# A minibinder against replication initiator protein A

Target, replication initiator protein A from Sneathia (possibly a single domain): MLLLYEPYYQLPKNLFEMRRKGQLSLTAFDVIILFIDRYRISNFIDKKSGKVYIIYTIENLMKDLNIKNRNVLIKAINELEEKALIEKQRGYNKPTKYYIL

Starting binder, 92 residues: NEIIEAVENSPVFQKFKRLLRLIFKKQGIPETYFENLVEDLLIILAEEGPEEFMDNFKYNSLKILGLPPSQKVSLAELAKLFDEKYAEVEAQ

Folding the sequences together gives this model.
Amino acid sequence: MLLLYEPYYQLPKNLFEMRRKGQLSLTAFDVIILFIDRYRISNFIDKKSGKVYIIYTIENLMKDLNIKNRNVLIKAINELEEKALIEKQRGYNKPTKYYIL
Amino acid sequence: NEIIEAVENSPVFQKFKRLLRLIFKKQGIPETYFENLVEDLLIILAEEGPEEFMDNFKYNSLKILGLPPSQKVSLAELAKLFDEKYAEVEAQ
Repeated sequence: MLLLYEPYYQLPKNLFEMRRKGQLSLTAFDVIILFIDRYRISNFIDKKSGKVYIIYTIENLMKDLNIKNRNVLIKAINELEEKALIEKQRGYNKPTKYYIL
Repeated sequence: NEIIEAVENSPVFQKFKRLLRLIFKKQGIPETYFENLVEDLLIILAEEGPEEFMDNFKYNSLKILGLPPSQKVSLAELAKLFDEKYAEVEAQ
């Protein structure tokens, strides 16, 4: 039973294998690990679709990963989307929503 | 903007925040996650509207109370449940 926050990030074996085989960049790997952790703790629901999503700004990703180049994160997020590991939904004047696939 | 301020100052939302913060603290979840969740709920209110906000407020409220996500609940019931759960968690 987990009533307490776990002291570690979840590391799905398939993601580690993709990273080890060079099929997922190190930055994209870091981003999806943070997305999974956010998904466990701070998520939201779209009642119409029943889908659960997270909100994570580029600014917060830069802070949390100590990355100063926004384009590095944008590229990593695009990689995750291209690999079908996430789906993102952009709205006009709205924060980007991420769905973990 | 007046709607956002009214929600932020409401007793039920204040009780929610207090309970959420305590639970995250007891679970060792960093303060920034508490801040982000509260901010994101208010962003949903501002950008998606009060219906989406209420859906997600109730969804997250039931989650921290450990209750089924489909349980029907009024704001008055939530306020009472928040106080009861706070006392329970604080005693741990």

The target's site combined hydrophobic side chains (I41, F44, I45, I55) with polar and charged ones (R38, N43, K47, N60, D64, K94). The starting binder faced it mainly with its third and fourth helices. All structures and binding effects described here came from computation rather than experiment.

## The faces of helices 3 and 4

The first mutant combined E47I and Y59H. Binder E47 had grazed target N93 and K94, while Y59 had hydrogen-bonded to target N43 and rested against F44 and I45. The binder was predicted to bind far less tightly, and no reliable complex emerged. Shortening the well-engaged tyrosine was a plausible cause, though neither mutation was tested alone.

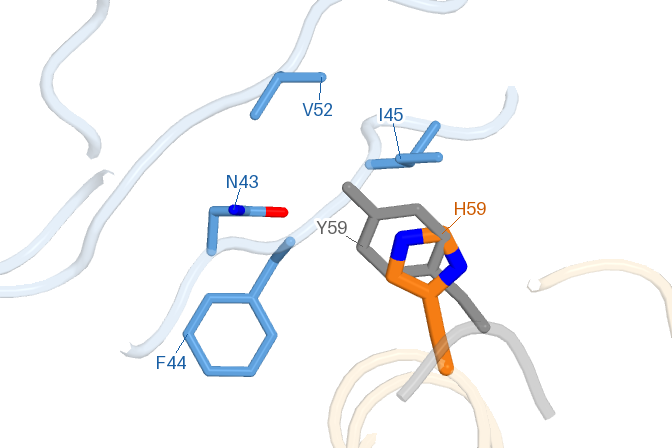
Y59H beside target N43, F44 and I45, with the old side chain gray, the new one orange and target residues blue. Only one of the repeated predictions is pictured each time, with dashes for its possible hydrogen bonds; the text follows the consensus of the predictions, so the two can differ.

E39A replaced a helix 3 glutamate that had no lasting contact with the target. It was predicted to favor binding and became the current lead. Alanine made no contact either, so any benefit was presumably indirect, perhaps a steadier helix.

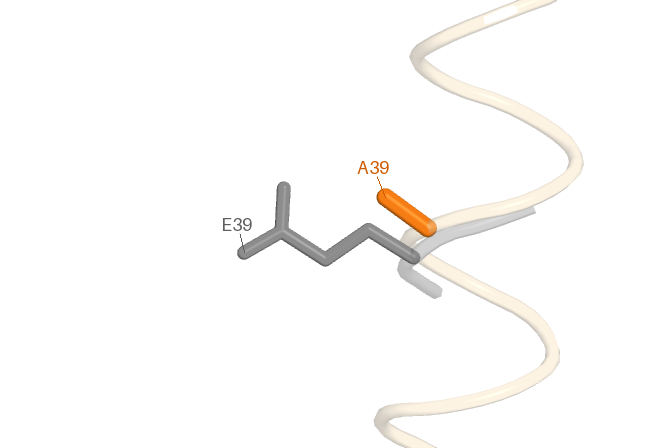
E39A, with no target residue near enough to draw.

N56Q lengthened a binder side chain that lay against target F44 and hydrogen-bonded to the I45 backbone. Binding was expected to fall, and the mutation was dropped. Glutamine kept both interactions and others appeared nearby, so the contacts did not explain the decline.

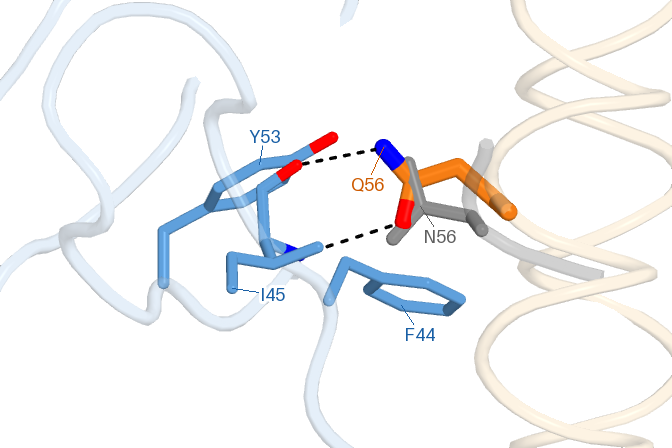
N56Q near target F44, I45 and Y53.

N36A and L41D came together. Binder N36 had brushed target R38, and L41 had packed against target F44. Modelled binding was much weaker, with no credible docked structure. A charge beside the phenylalanine ring was probably costly, although N36A may have contributed.

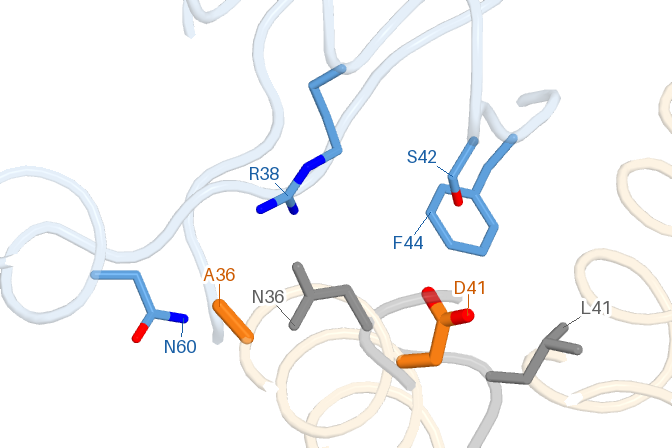
L41D and N36A near target R38, S42, F44 and N60.

## Around target R38 and I41

The next mutant carried N36D and D40H. Binder N36 lay at the fringe of target R38, while D40 formed a salt bridge with that arginine and touched F44 and I55. The pair was favorable for predicted binding and became the current lead.

The binder shifted on the target. Its D36 took over the R38 salt bridge and hydrogen-bonded to target T57 and N60. Its H40 lay against target F44, Y53 and I55, hydrogen-bonding to Y53, and its T32 also reached target R38 and N60. Moving the acid one helical turn apparently preserved the charge pairing while freeing position 40 for a ring suited to aromatic neighbors.

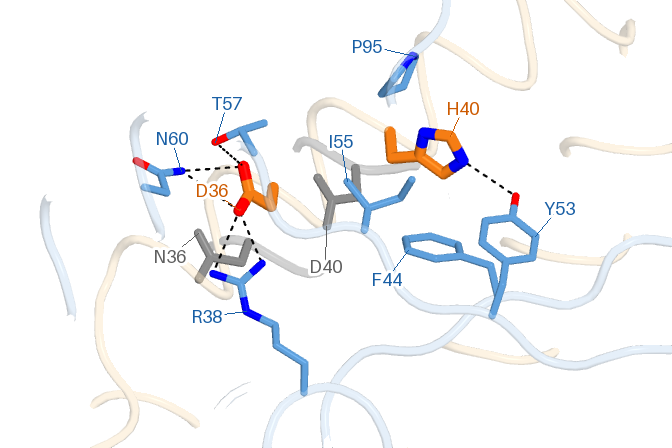
D40H and N36D among target R38, F44, Y53, I55, T57 and N60.

Y33L was paired with L65M. Binder Y33 had hydrogen-bonded to target D37 and leaned on R38 and I41, whereas L65 had no persistent target contact. Binding was expected to rise, and both mutations joined the current lead. L33 gave up target D37 but kept R38 and I41, and M65 made no steady contact. Binder T32 and D36 gained hydrogen bonds, suggesting that the smaller leucine let helix 3 settle better.

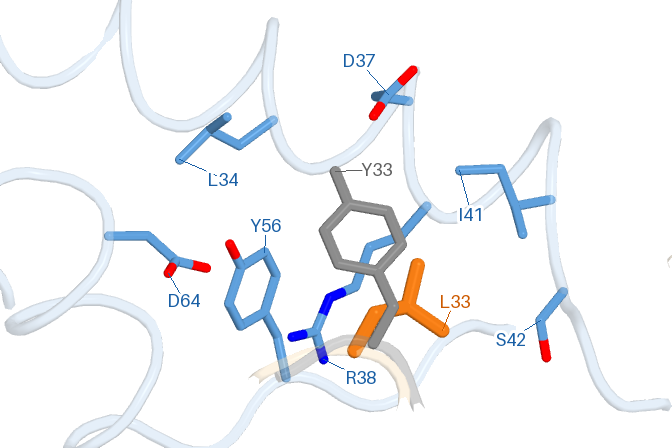
Y33L beside target D37, R38 and I41.

F24Y, Q27R and L37K altered binder residues that had, respectively, packed on target I41, skimmed P7 and packed on F44. This mutant was predicted to bind far less tightly. Y24 retained target I41, R27 held no contact, and K37 hydrogen-bonded to target S42 while still meeting F44. Salt bridges to target K47 and K94 disappeared. The new hydrogen bond may not have repaid the cost of putting polar groups on a hydrophobic patch.

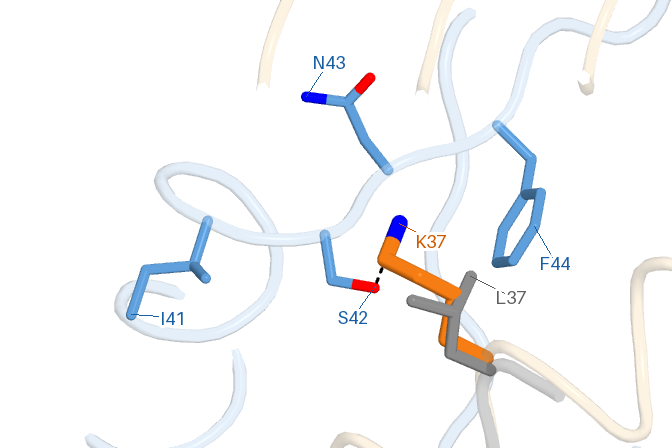
L37K near target I41, S42, N43 and F44.

## The rim of the interface

P30K, E47W and N56K were introduced together. Binder P30 had touched target D64, E47 had formed a salt bridge with K94, and N56 had rested on F44. The set was strongly unfavorable in the prediction. Each replacement kept its neighbor, but the K94 salt bridge was lost, as was one between binder D55 and target K47. Removing an acid and adding lysines probably suited this lysine-bearing surface poorly.

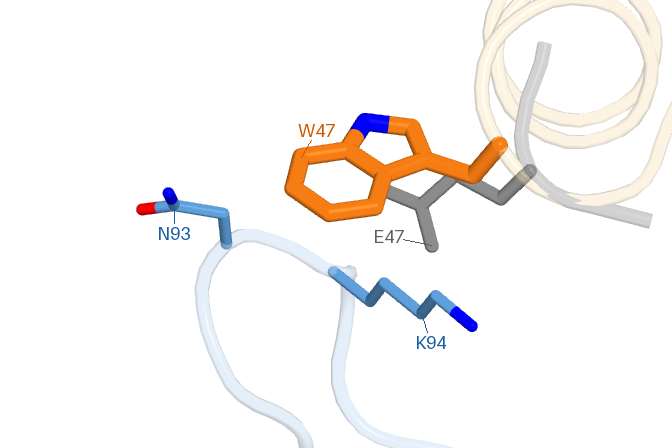
E47W beside target N93 and K94.

I29P and E52S changed a binder loop residue resting on target I41 and a glutamate paired with target K47. Binding was expected to fall, leaving the current lead in place. P29 and S52 still touched those partners, but the salt bridge vanished and binder F24 lost target I41. Either loss could have been responsible.

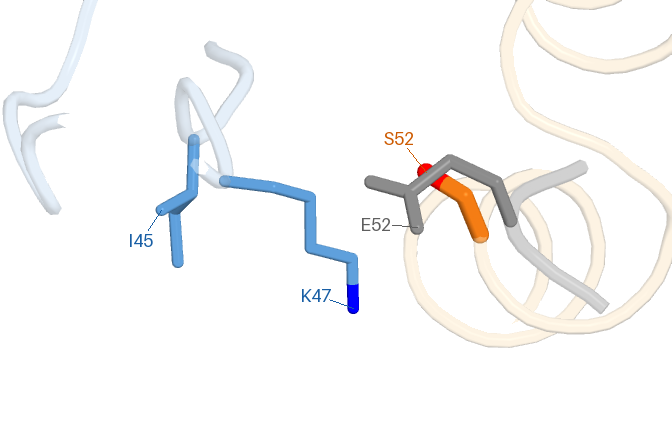
E52S near target I45 and K47.

In the mutant with I43V and K63T, binder I43 had touched target P95, and binder K63 had hydrogen-bonded to the target R40 backbone while lying along I41 and S42. Predicted binding was far weaker. Neither replacement kept a steady contact, and binder N56 and Y59 also lost interactions. Both new side chains were probably too short.

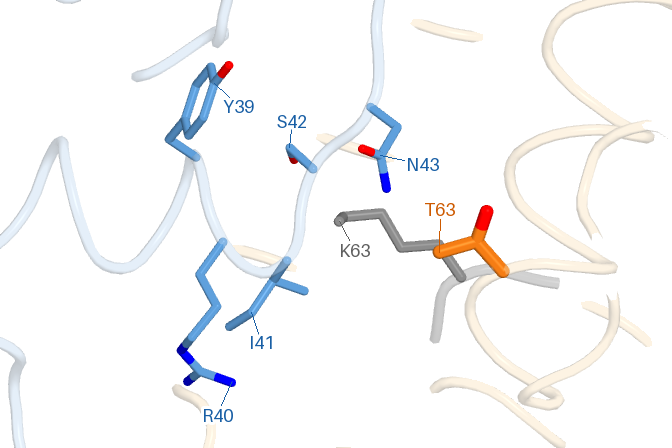
K63T near target R40, I41 and S42.

## Binder position 40 and its neighbors

H40I and E52V replaced the binder histidine that hydrogen-bonded to target Y53 and the glutamate paired with target K47. The pair was computed to be highly unfavorable. I40 packed against target F44, I55 and P95 but lost Y53, while V52 scarcely reached K47. Hydrophobic contact apparently could not replace the polar pairings.

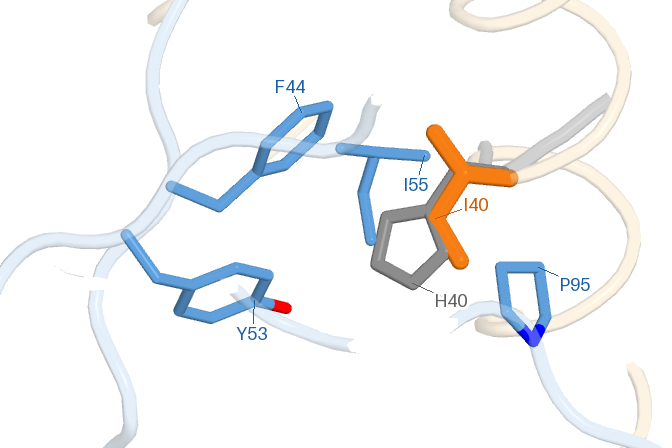
H40I among target F44, Y53, I55 and P95.

L33D and H40D put acids where binder leucine had met target R38 and I41, and histidine had met F44, Y53 and I55. Binding was expected to fall steeply, and no dependable complex was obtained. Both charges would have faced partly nonpolar surfaces, and they may also have repelled binder D36.

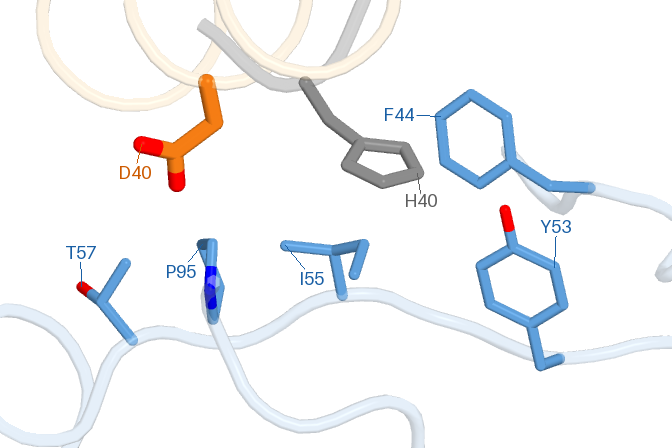
H40D laid onto the current lead's pose, near target F44, Y53 and I55.

L33Y and H40D returned those same binder positions, with the same prior contacts, to their starting residues. The mutant was predicted to bind much less tightly than the current lead. The binder shifted, and Y33 regained its hydrogen bond to target D37. However, D40 lacked both target Y53 and its former R38 salt bridge, and binder T32 lost backbone hydrogen bonds. The original residues seemed to fit poorly alongside D36.

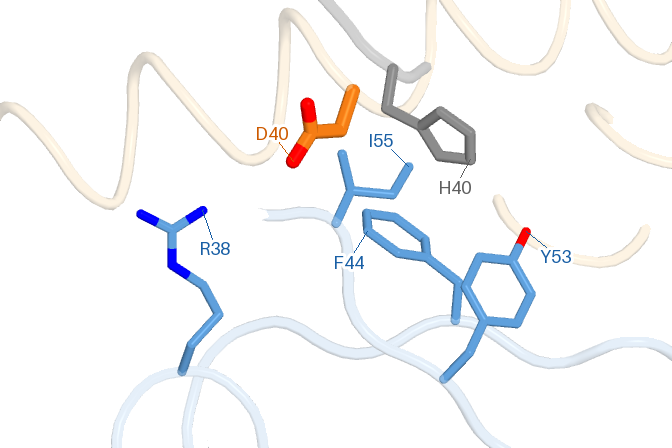
H40D near target R38, F44, Y53 and I55.

## Target N43 to I45 and the start of helix 3

R21K, N56Q and Y59R formed the next mutant. In the current lead, binder R21 had no stable target contact, N56 touched target F44, and Y59 hydrogen-bonded to N43. The combination was predicted to favor binding and was carried forward.

K21 remained uninvolved. Q56 added a hydrogen bond to the target I45 backbone, while R59 bonded to both the side chain and backbone of N43 and packed on I45. Arginine's reach and hydrogen-bond donors plausibly suited this stretch. Since N56Q alone had fared worse earlier, it either depended on context or was offset by its companions.

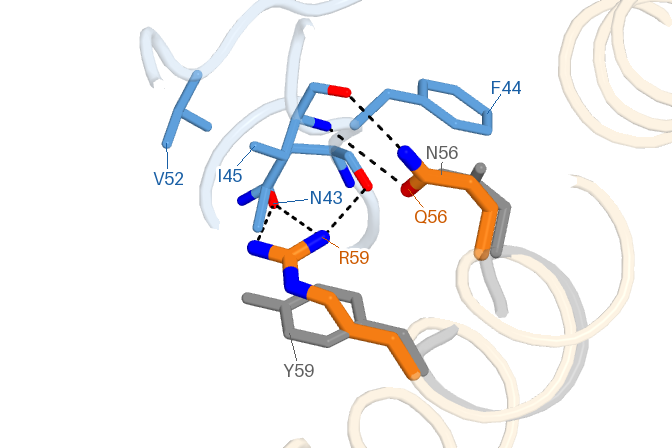
Y59R and N56Q along target N43, F44 and I45.

T32D was combined with Q56K. Binder T32 had hydrogen-bonded to target R38 and N60 through its backbone and to D64 through its side chain, while Q56 engaged F44 and I45. Binding was expected to drop sharply, and no trustworthy pose was found. Aspartate may have been repelled by target D64, and lysine may have substituted poorly for the amide.

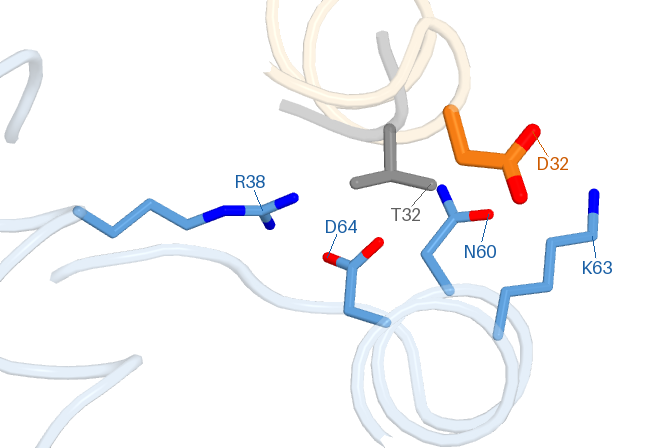
T32D laid onto the current lead's pose, near target R38, N60, K63 and D64.

L33I, Q56K and R59H changed binder residues that had met target R38 and I41, F44 and I45, and N43 and I45, respectively. Predicted binding was far weaker. I33 kept its partners, but K56 only grazed the target and H59 retained just the N43 side-chain bond. Losing hydrogen bonds to the target backbone was a likely cause.

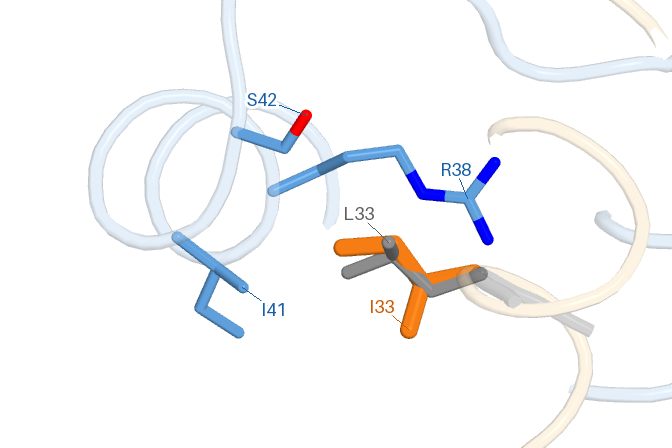
L33I beside target R38, I41 and S42.

## What the target favored

The best design carried R21K, Y33L, N36D, E39A, D40H, N56Q, Y59R and L65M. It was predicted to bind far better than the starting binder, with a confidently modelled interface.

Final sequence: NEIIEAVENSPVFQKFKRLLKLIFKKQGIPETLFEDLVAHLLIILAEEGPEEFMDQFKRNSLKIMGLPPSQKVSLAELAKLFDEKYAEVEAQ

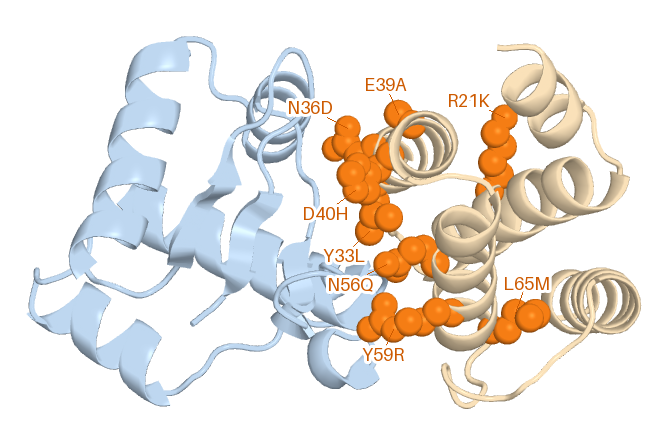
The final complex, with the target pale blue, the binder pale orange and mutated side chains as orange spheres.

The predictions favored hydrophobic cover for target I41, from binder F24, I29 and L33, and for target F44, from binder L37, L41 and I44. Around this core they favored well-placed polar groups: binder T32 by target D64, an acid at 36 for target R38, and histidine at 40 for target Y53. On helix 4, they favored long hydrogen-bond donors, with Q56, R59 and K63 reaching the target backbone. Glutamates at binder 47 and 52 suited target K94 and K47.

Most mutations were tested in groups, so the cautions are inferences. The predictions disfavored designs with charges at binder 33, 37 or 41, aspartate at 32, a return to aspartate at 40, lysine at 56, or shorter side chains at 59 and 63.